Binding a helical face of a RecX family regulator

The site on this RecX family transcriptional regulator from Flavobacteriaceae poses a problem of mixed chemistry. A binder has to cover a leucine-rich stripe along a helix while accommodating the charged side chains that border it.

Target sequence: MLKLMQYCAYRDRSQKEVENKLLEMRMIPEAREQIIIKLMQEDFLNEERFARSFVRGKFRIKKWGRHKIIQELRLREISSPIIKLALTEISEKEYKSTLYTLAEKKLNLLRE

Starting minibinder, 64 residues: SPFEALYNLLRSQIDRYRARLRRLRSGGGSRSASRAEIRRVEEEIKSLEDLADMAGEVVEEEAA

Here is the predicted structure of the unmutated complex.
């Protein structure tokens, strides 16, 4: 249990990440379920918080578009309603501004 | 829309880089230098495709 709390505290984790960590520790299904429930109850594991943080980080740092962010959240088994909420972290204005800046910069470099 | 124009420009550049990649793969230059240039062109295509995907999404959103 303490190792899982530290794992979640280092950064937000998806439920899939925690499940995979428990599998690496060779926990049986019943123990994995009990640990996940406790992590959720104590707010160490929160999929909306994970998804919102994921969207902010990938957009602001990696400059990923919405399609790539959605695809990667789906691979992490985040539900469509939570993905929709998480995407509200990026305003339409911010998205368009970032896109325009990145595209203009890229196209200017290609003129060499 | 300005994003439709950006999309079209990005697609045009992708096409130019794909043509360059085809020429490099047909064996123009030294093998070592050609591999490095091929990798650089492949990375540029991927970068341009990511931006074109963003632009295309914005165009679709504006049409809806």
């Amino acid at each position: 249990m303490l190792k899982l709390m530290q794992y979640c505290a280092y950064r937000d984790r998806s439920q899939k990440e925690v499940e995979n960590k428990l599998l690496e520790m060779r926990m049986i299904p019943e123990a994995r379920e009990q640990i996940i429930i406790k992590l959720m109850q104590e707010d160490f594991l929160n999929e909306e918080r994970f998804a919102r943080s994921f969207v902010r980080g990938k957009f602001r740092i990696k400059k990923w578009g919405r399609h790539k962010i959605i695809q990667e959240l789906r691979l992490r088994e985040i539900s469509s309603p939570i993905i929709k909420l998480a995407l509200t972290e990026i305003s339409e204005k911010e998205y368009k501004s970032t896109l325009y800046t990145l595209a203009e910069k890229k196209l200017n470099l290609l003129r060499e | 829309s300005p994003f439709e124009a950006l999309y079209n420009l990005l697609r045009s550049q992708i096409d130019r880089y794909r043509a360059r990649l085809r020429r490099l793969r047909s064996g123009g230059g030294s093998r070592s230098a050609s591999r490095a240039e091929i990798r650089r062109v492949e990375e540029e295509i991927k970068s341009l495709e990511d931006l074109a995907d963003m632009a295309g999404e914005v165009v679709e959103e504006e049409a809806a």

All structures and outcomes here come from computation, and none from laboratory measurement.

The target's stripe runs through Leu99, Leu102, Ala103, Leu107 and Leu110. The binder covers it with Phe3, Leu6, Leu9, Leu10, Gln13 and Tyr17 from its first helix, and Leu48, Leu51, Met54, Ala55 and Val58 from its second. Around the edge, binder Glu44, Glu57 and Glu62 pair with target Lys106, Arg66 and Lys96, respectively. Each round makes swaps in the working design, the best binder so far.

Round 1 swaps glutamine 13 to isoleucine and glycine 27 to serine, and is predicted to be tolerated, with no real change. Isoleucine rests on target Leu110 as glutamine does, while position 27 stays clear of the target. The starting sequence remains the working design.

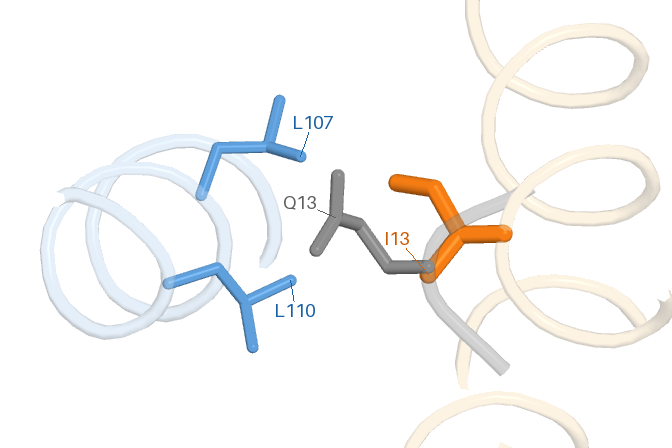
Glutamine 13 to isoleucine beside target Leu107 and Leu110, with the old side chain gray, the new one orange and target residues blue. Each close-up shows one of several predicted models, with close polar atoms joined by dashes; the discussion ignores those that don't recur across predictions.

Round 2 changes aspartate 53 to histidine and glutamate 57 to tyrosine, a pair predicted to be damaging. His53 still touches target His67 but lacks aspartate's hydrogen bond. Tyr57 lies against target Arg66 without the salt bridge, and the hydrogen bond to target Tyr95 also goes. Ring packing seems a poor substitute for these polar links.

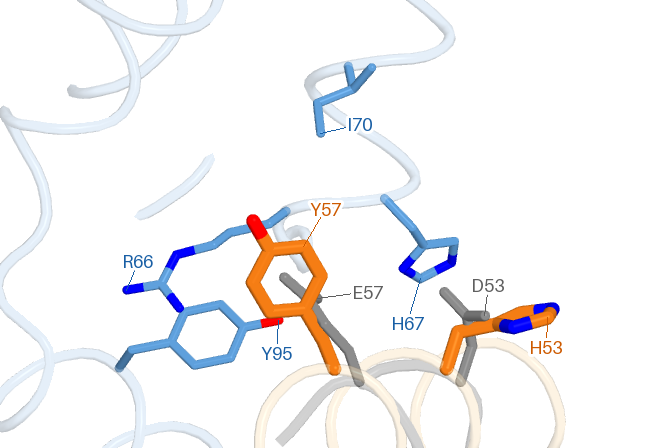
Aspartate 53 to histidine and glutamate 57 to tyrosine, with target Arg66, His67 and Tyr95.

In round 3, leucine 48 to glutamate accompanies glutamate 57 to tyrosine, and the predicted effect is damaging. Glu48 forms a salt bridge with target Lys106 but leaves Leu110. Tyr57 keeps glutamate's neighbors without its polar bonds, and binder Leu9 and Leu10 come off target Leu107. The added charge pairing apparently cannot offset these losses.

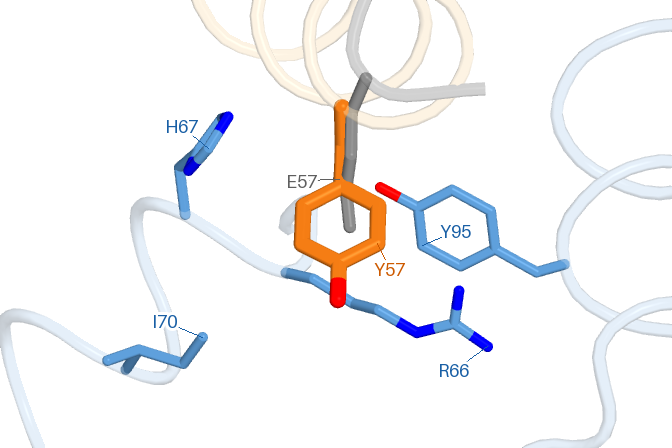
Glutamate 57 to tyrosine among target Arg66, His67 and Tyr95.

Leucine 51 to isoleucine and glutamate 57 to histidine, in round 4, are predicted to be damaging. Ile51 holds on to target Leu102 and Lys106 and adds Ala103. His57 trades the salt bridge with target Arg66 for a hydrogen bond and loses His67 and Tyr95. That makes histidine the likelier cause, though neither swap is tested alone.

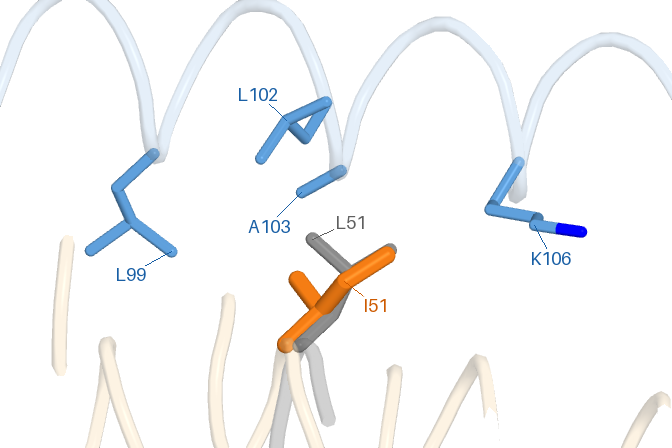
Leucine 51 to isoleucine near target Leu102, Ala103 and Lys106.

Round 5 takes leucine 6 to proline and leucine 10 to glutamate, which is predicted to be severely damaging. The leucines cover target Tyr100, Ala103 and Leu107, whereas the variant cannot be placed reliably. Proline probably disturbs the helix, and glutamate would bring a charge onto a nonpolar surface.

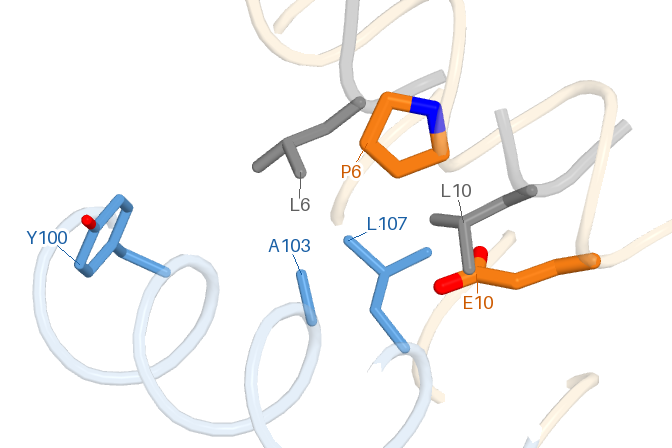
Leucine 6 to proline and leucine 10 to glutamate, with target Tyr100, Ala103 and Leu107.

Round 6, leucine 51 to arginine with glutamate 57 to arginine, is predicted to be highly damaging. The binder moves elsewhere, with Arg51 against target Arg11 and Arg57 against target Glu42 and Phe44. At the original site, the new positive charges would face target Lys106 and Arg66, so repulsion may drive the move.

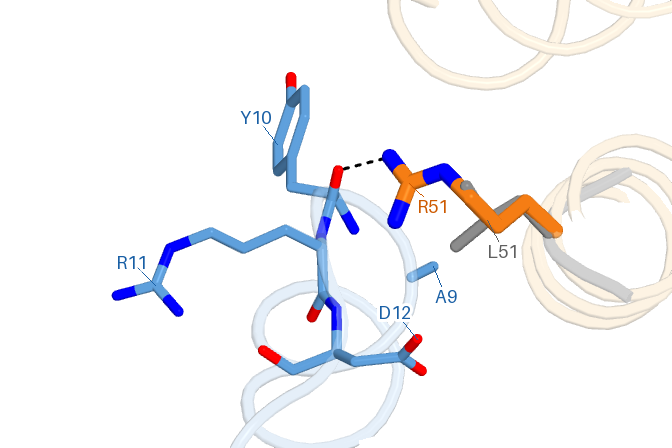
Leucine 51 to arginine near target Tyr10 and Arg11, with the old binder overlaid on the new pose.

For round 7, the swaps are leucine 10 to lysine and serine 47 to glycine, and the prediction is strongly damaging. No trustworthy bound arrangement emerges. Lysine puts a charge where leucine meets target Leu107, while glycine removes the hydroxyl that bonds to target Lys106 and may loosen the helix.

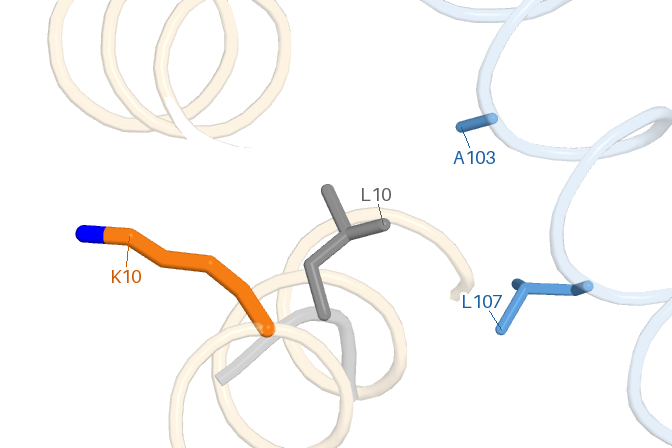
Leucine 10 to lysine beside target Ala103 and Leu107.

Round 8 combines leucine 10 to aspartate with alanine 55 to lysine and is predicted to be severely damaging. The original side chains touch target Leu107 and Leu99, respectively. The variant's position is uncertain, but burying charges against those leucines would plausibly be costly.

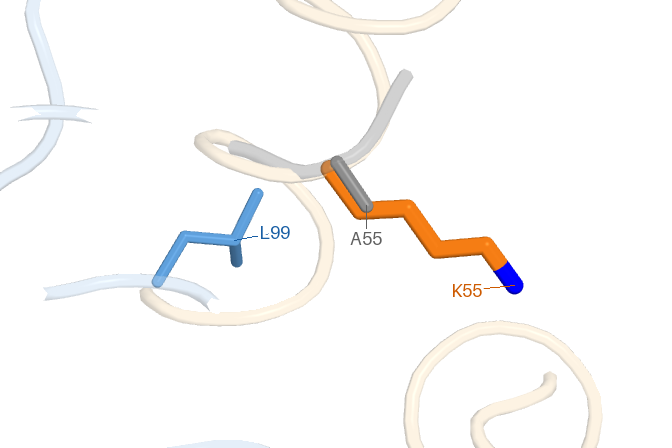
Alanine 55 to lysine next to target Leu99.

Swapping tyrosine 17 to serine and leucine 51 to tryptophan in round 9 is predicted to be very damaging. Ser17 no longer reaches target Leu110. Trp51 keeps leucine's partners and adds target Ala103, but binder Glu44 and Ser47 lose their bonds to target Lys106, and binder Ala55 leaves target Leu99. The bulky ring may push its neighbors out of position.

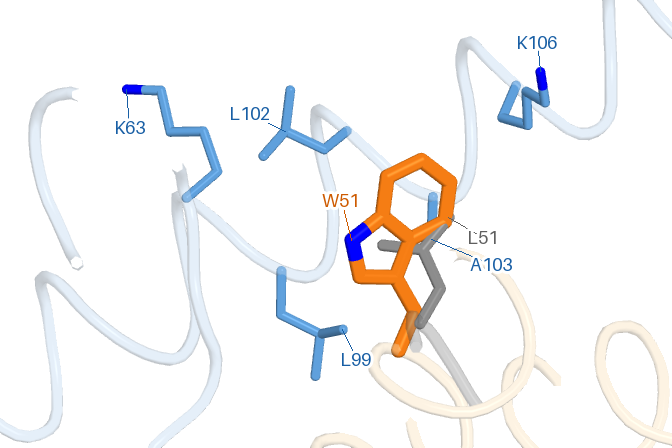
Leucine 51 to tryptophan amid target Leu99, Leu102, Ala103 and Lys106.

Round 10 brings tyrosine 17 to phenylalanine and glutamate 57 to glutamine, predicted to be tolerated without gain. Phe17 still covers target Leu110. Gln57 gives up the salt bridge but stays against target Arg66 and His67 and keeps the hydrogen bond to Tyr95, suggesting that this bond matters more than the charge. Neither swap is carried forward.

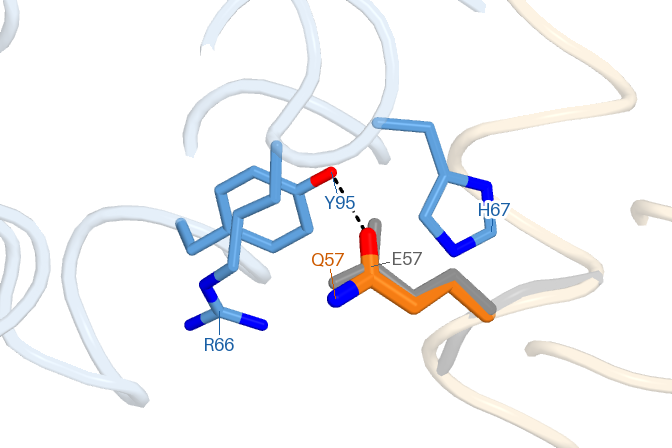
Glutamate 57 to glutamine with target Arg66, His67 and Tyr95.

In round 11, leucine 48 to isoleucine and alanine 55 to proline are predicted to be heavily damaging. Binder Leu48 normally meets target Lys106 and Leu110, and Ala55 meets target Leu99. The variant has no dependable placement, and a proline interrupting the second helix is the likelier reason.

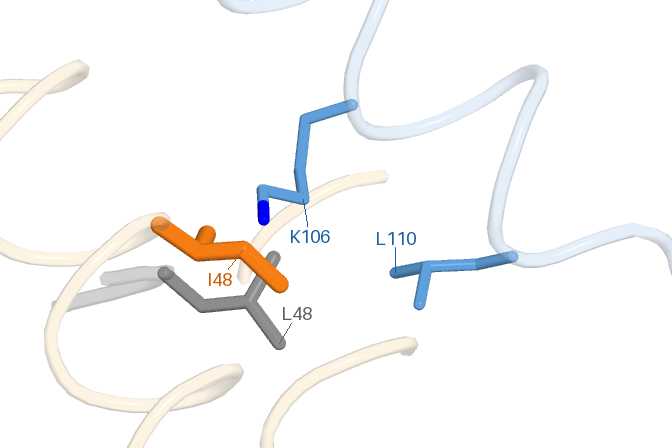
Leucine 48 to isoleucine by target Lys106 and Leu110, with the variant overlaid on the earlier design's pose.

Round 12 pairs leucine 10 to proline with methionine 54 to tyrosine, and the computed effect is severely damaging. Tyr54 retains methionine's partners, adds target Trp64 and Leu102, and bonds to the backbone of Tyr95. Pro10, however, loses target Leu107, and binder Phe3, Tyr17 and Ser47 also shed contacts. Distortion of the first helix may outweigh anything the tyrosine offers.

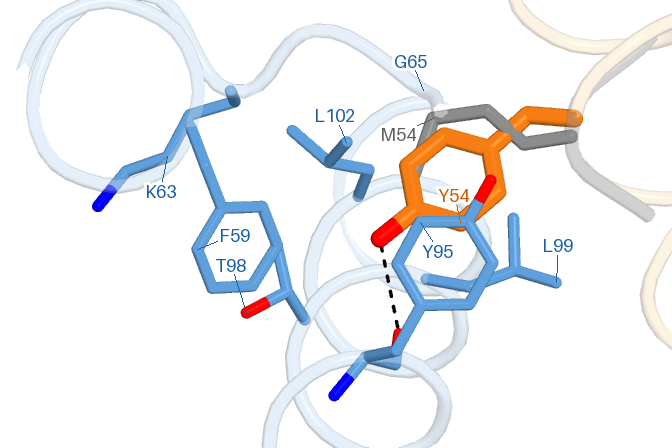
Methionine 54 to tyrosine among target Gly65, Tyr95, Leu99 and Leu102.

Leucine 9 to phenylalanine and valine 58 to lysine make up round 13, predicted to be strongly damaging. Binder Leu9 lies on target Leu107, and Val58 nestles among target Tyr95, Lys96 and Leu99. Lysine there could suffer both crowding and repulsion, although the modelled complex is too uncertain to show this.

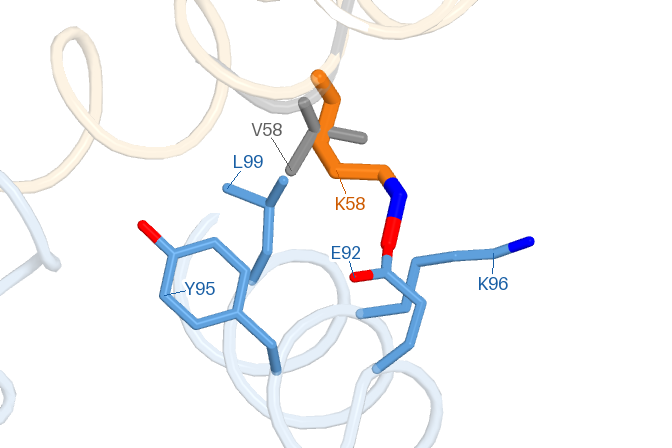
Valine 58 to lysine near target Tyr95, Lys96 and Leu99.

Round 14 turns leucine 6 to alanine and glutamate 57 to phenylalanine, with a highly damaging predicted result. The binder finds no convincing placement. Alanine is probably too short to fill leucine's space on target Tyr100 and Ala103, and phenylalanine cannot reproduce the polar bonds to target Arg66 and Tyr95.

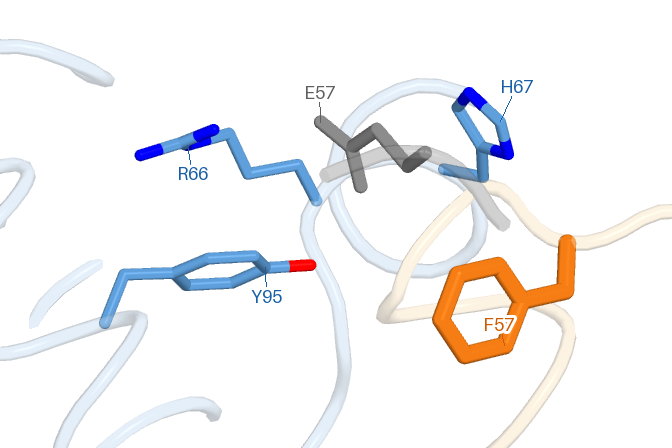
Glutamate 57 to phenylalanine by target Arg66, His67 and Tyr95, with the variant superposed on the earlier design's pose.

With methionine 54 to phenylalanine and glutamate 57 to asparagine, round 15 is predicted to be severely damaging. There is no reliable complex to inspect. A rigid ring may fit poorly where flexible methionine meets target Gly65, Tyr95 and Leu99, or asparagine may fall short of glutamate's partners.

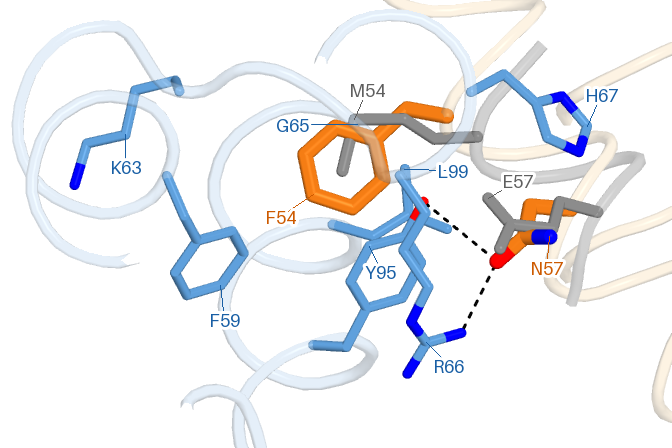
Methionine 54 to phenylalanine and glutamate 57 to asparagine, with target Gly65, Arg66, Tyr95 and Leu99.

Round 16 swaps phenylalanine 3 to histidine and leucine 9 to methionine, and is predicted to be damaging. His3 keeps target Lys96 and gains a hydrogen bond to Tyr100 but lets go of Leu99, while Met9 stays on target Leu107. Reduced nonpolar cover at position 3 is a possible cause.

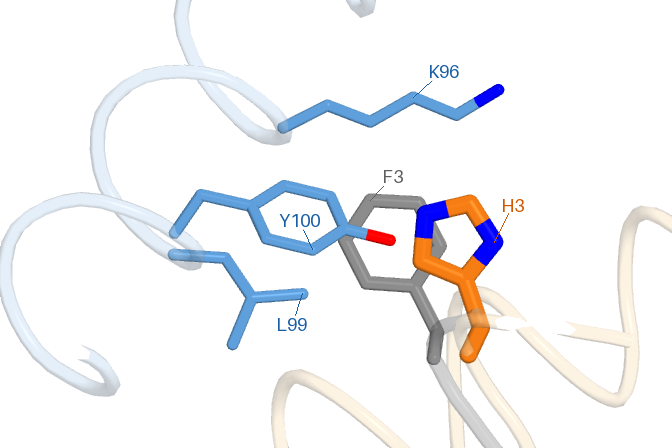
Phenylalanine 3 to histidine beside target Lys96, Leu99 and Tyr100.

In round 17, leucine 9 to arginine and glutamate 44 to alanine are predicted to be advantageous. Arg9 still lies on target Leu107 and now forms a salt bridge with Glu104. Ala44 only grazes the target, and the bonds from binder positions 44 and 47 to target Lys106 disappear, while binder Leu10 and Leu51 gain contact with target Ala103. Arginine seems suited to the stripe's edge, offering a hydrocarbon stem and a charged tip, but the credit belongs to the pair. Both swaps enter the working design.

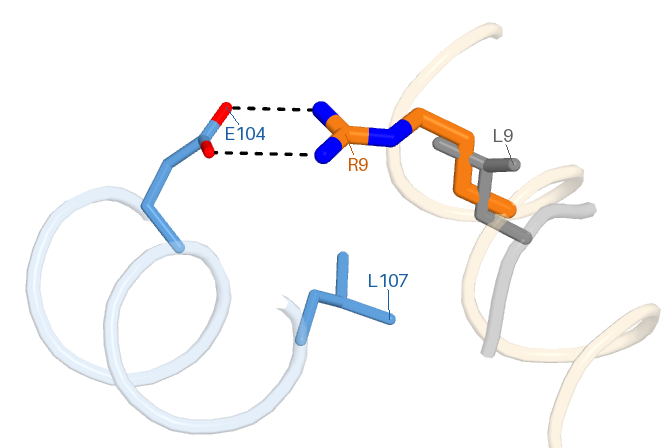
Leucine 9 to arginine with target Glu104 and Leu107.

Round 18 changes leucine 48 to valine and glutamate 57 to asparagine, predicted to be very damaging relative to the updated working design. Val48 touches target Lys106 instead of Leu110. Asn57 retains only target His67, losing Arg66 and Tyr95, and binder Asp53 loses its hydrogen bond to His67. Both replacements appear too short for their original partners.

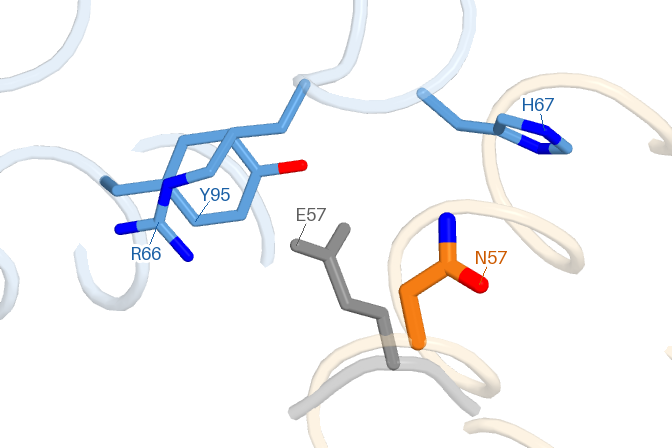
Glutamate 57 to asparagine near target Arg66, His67 and Tyr95.

Tyrosine 17 to glutamine and glutamate 61 to arginine, in round 19, are predicted to be advantageous. Binder Glu61 pairs with target Arg66 but sits close to the negative Glu92. Arg61 reverses this, bridging to target Glu92 while resting against the positive Arg66. Gln17 only brushes target Leu110, which binder Gln13 touches again. The new charge arrangement may be the better compromise, though its effect is not isolated. Both swaps are kept.

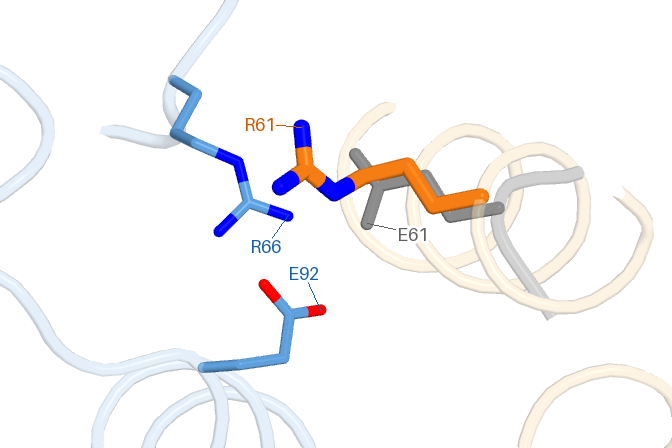
Glutamate 61 to arginine with target Arg66 and Glu92.

The best design overall carries leucine 9 to arginine, tyrosine 17 to glutamine, glutamate 44 to alanine and glutamate 61 to arginine. Together they are predicted to be strongly advantageous over the start, and the interface is modelled with confidence.

Final sequence: SPFEALYNRLRSQIDRQRARLRRLRSGGGSRSASRAEIRRVEEAIKSLEDLADMAGEVVEREAA

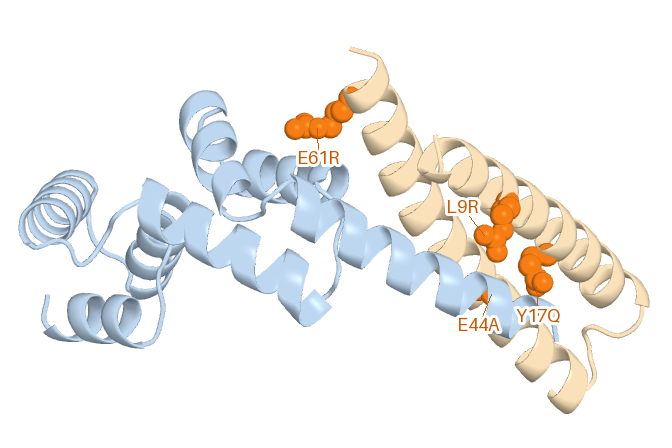
The whole final complex, with the target pale blue, the binder pale orange and side chains that differ from the start as orange spheres.

The predictions favor two intact helices with a nonpolar core: binder Phe3, Leu6, Leu10, Leu48, Leu51, Met54 and Val58, covering the target from Tyr95 to Leu110. At binder position 57 they favor glutamate or glutamine, polar side chains able to hydrogen bond to target Tyr95, with Asp53 nearby bonding to target His67. At the rim they favor arginines at binder positions 9 and 61, facing target Glu104 and Glu92, in combination with Ala44 and Gln17.

The predictions argue against proline within either helix, charges at binder positions 10, 48, 51, 55 and 58, shortened core leucines, and rings or asparagine at position 57. Because every swap comes with a partner, these preferences for single positions remain inferences.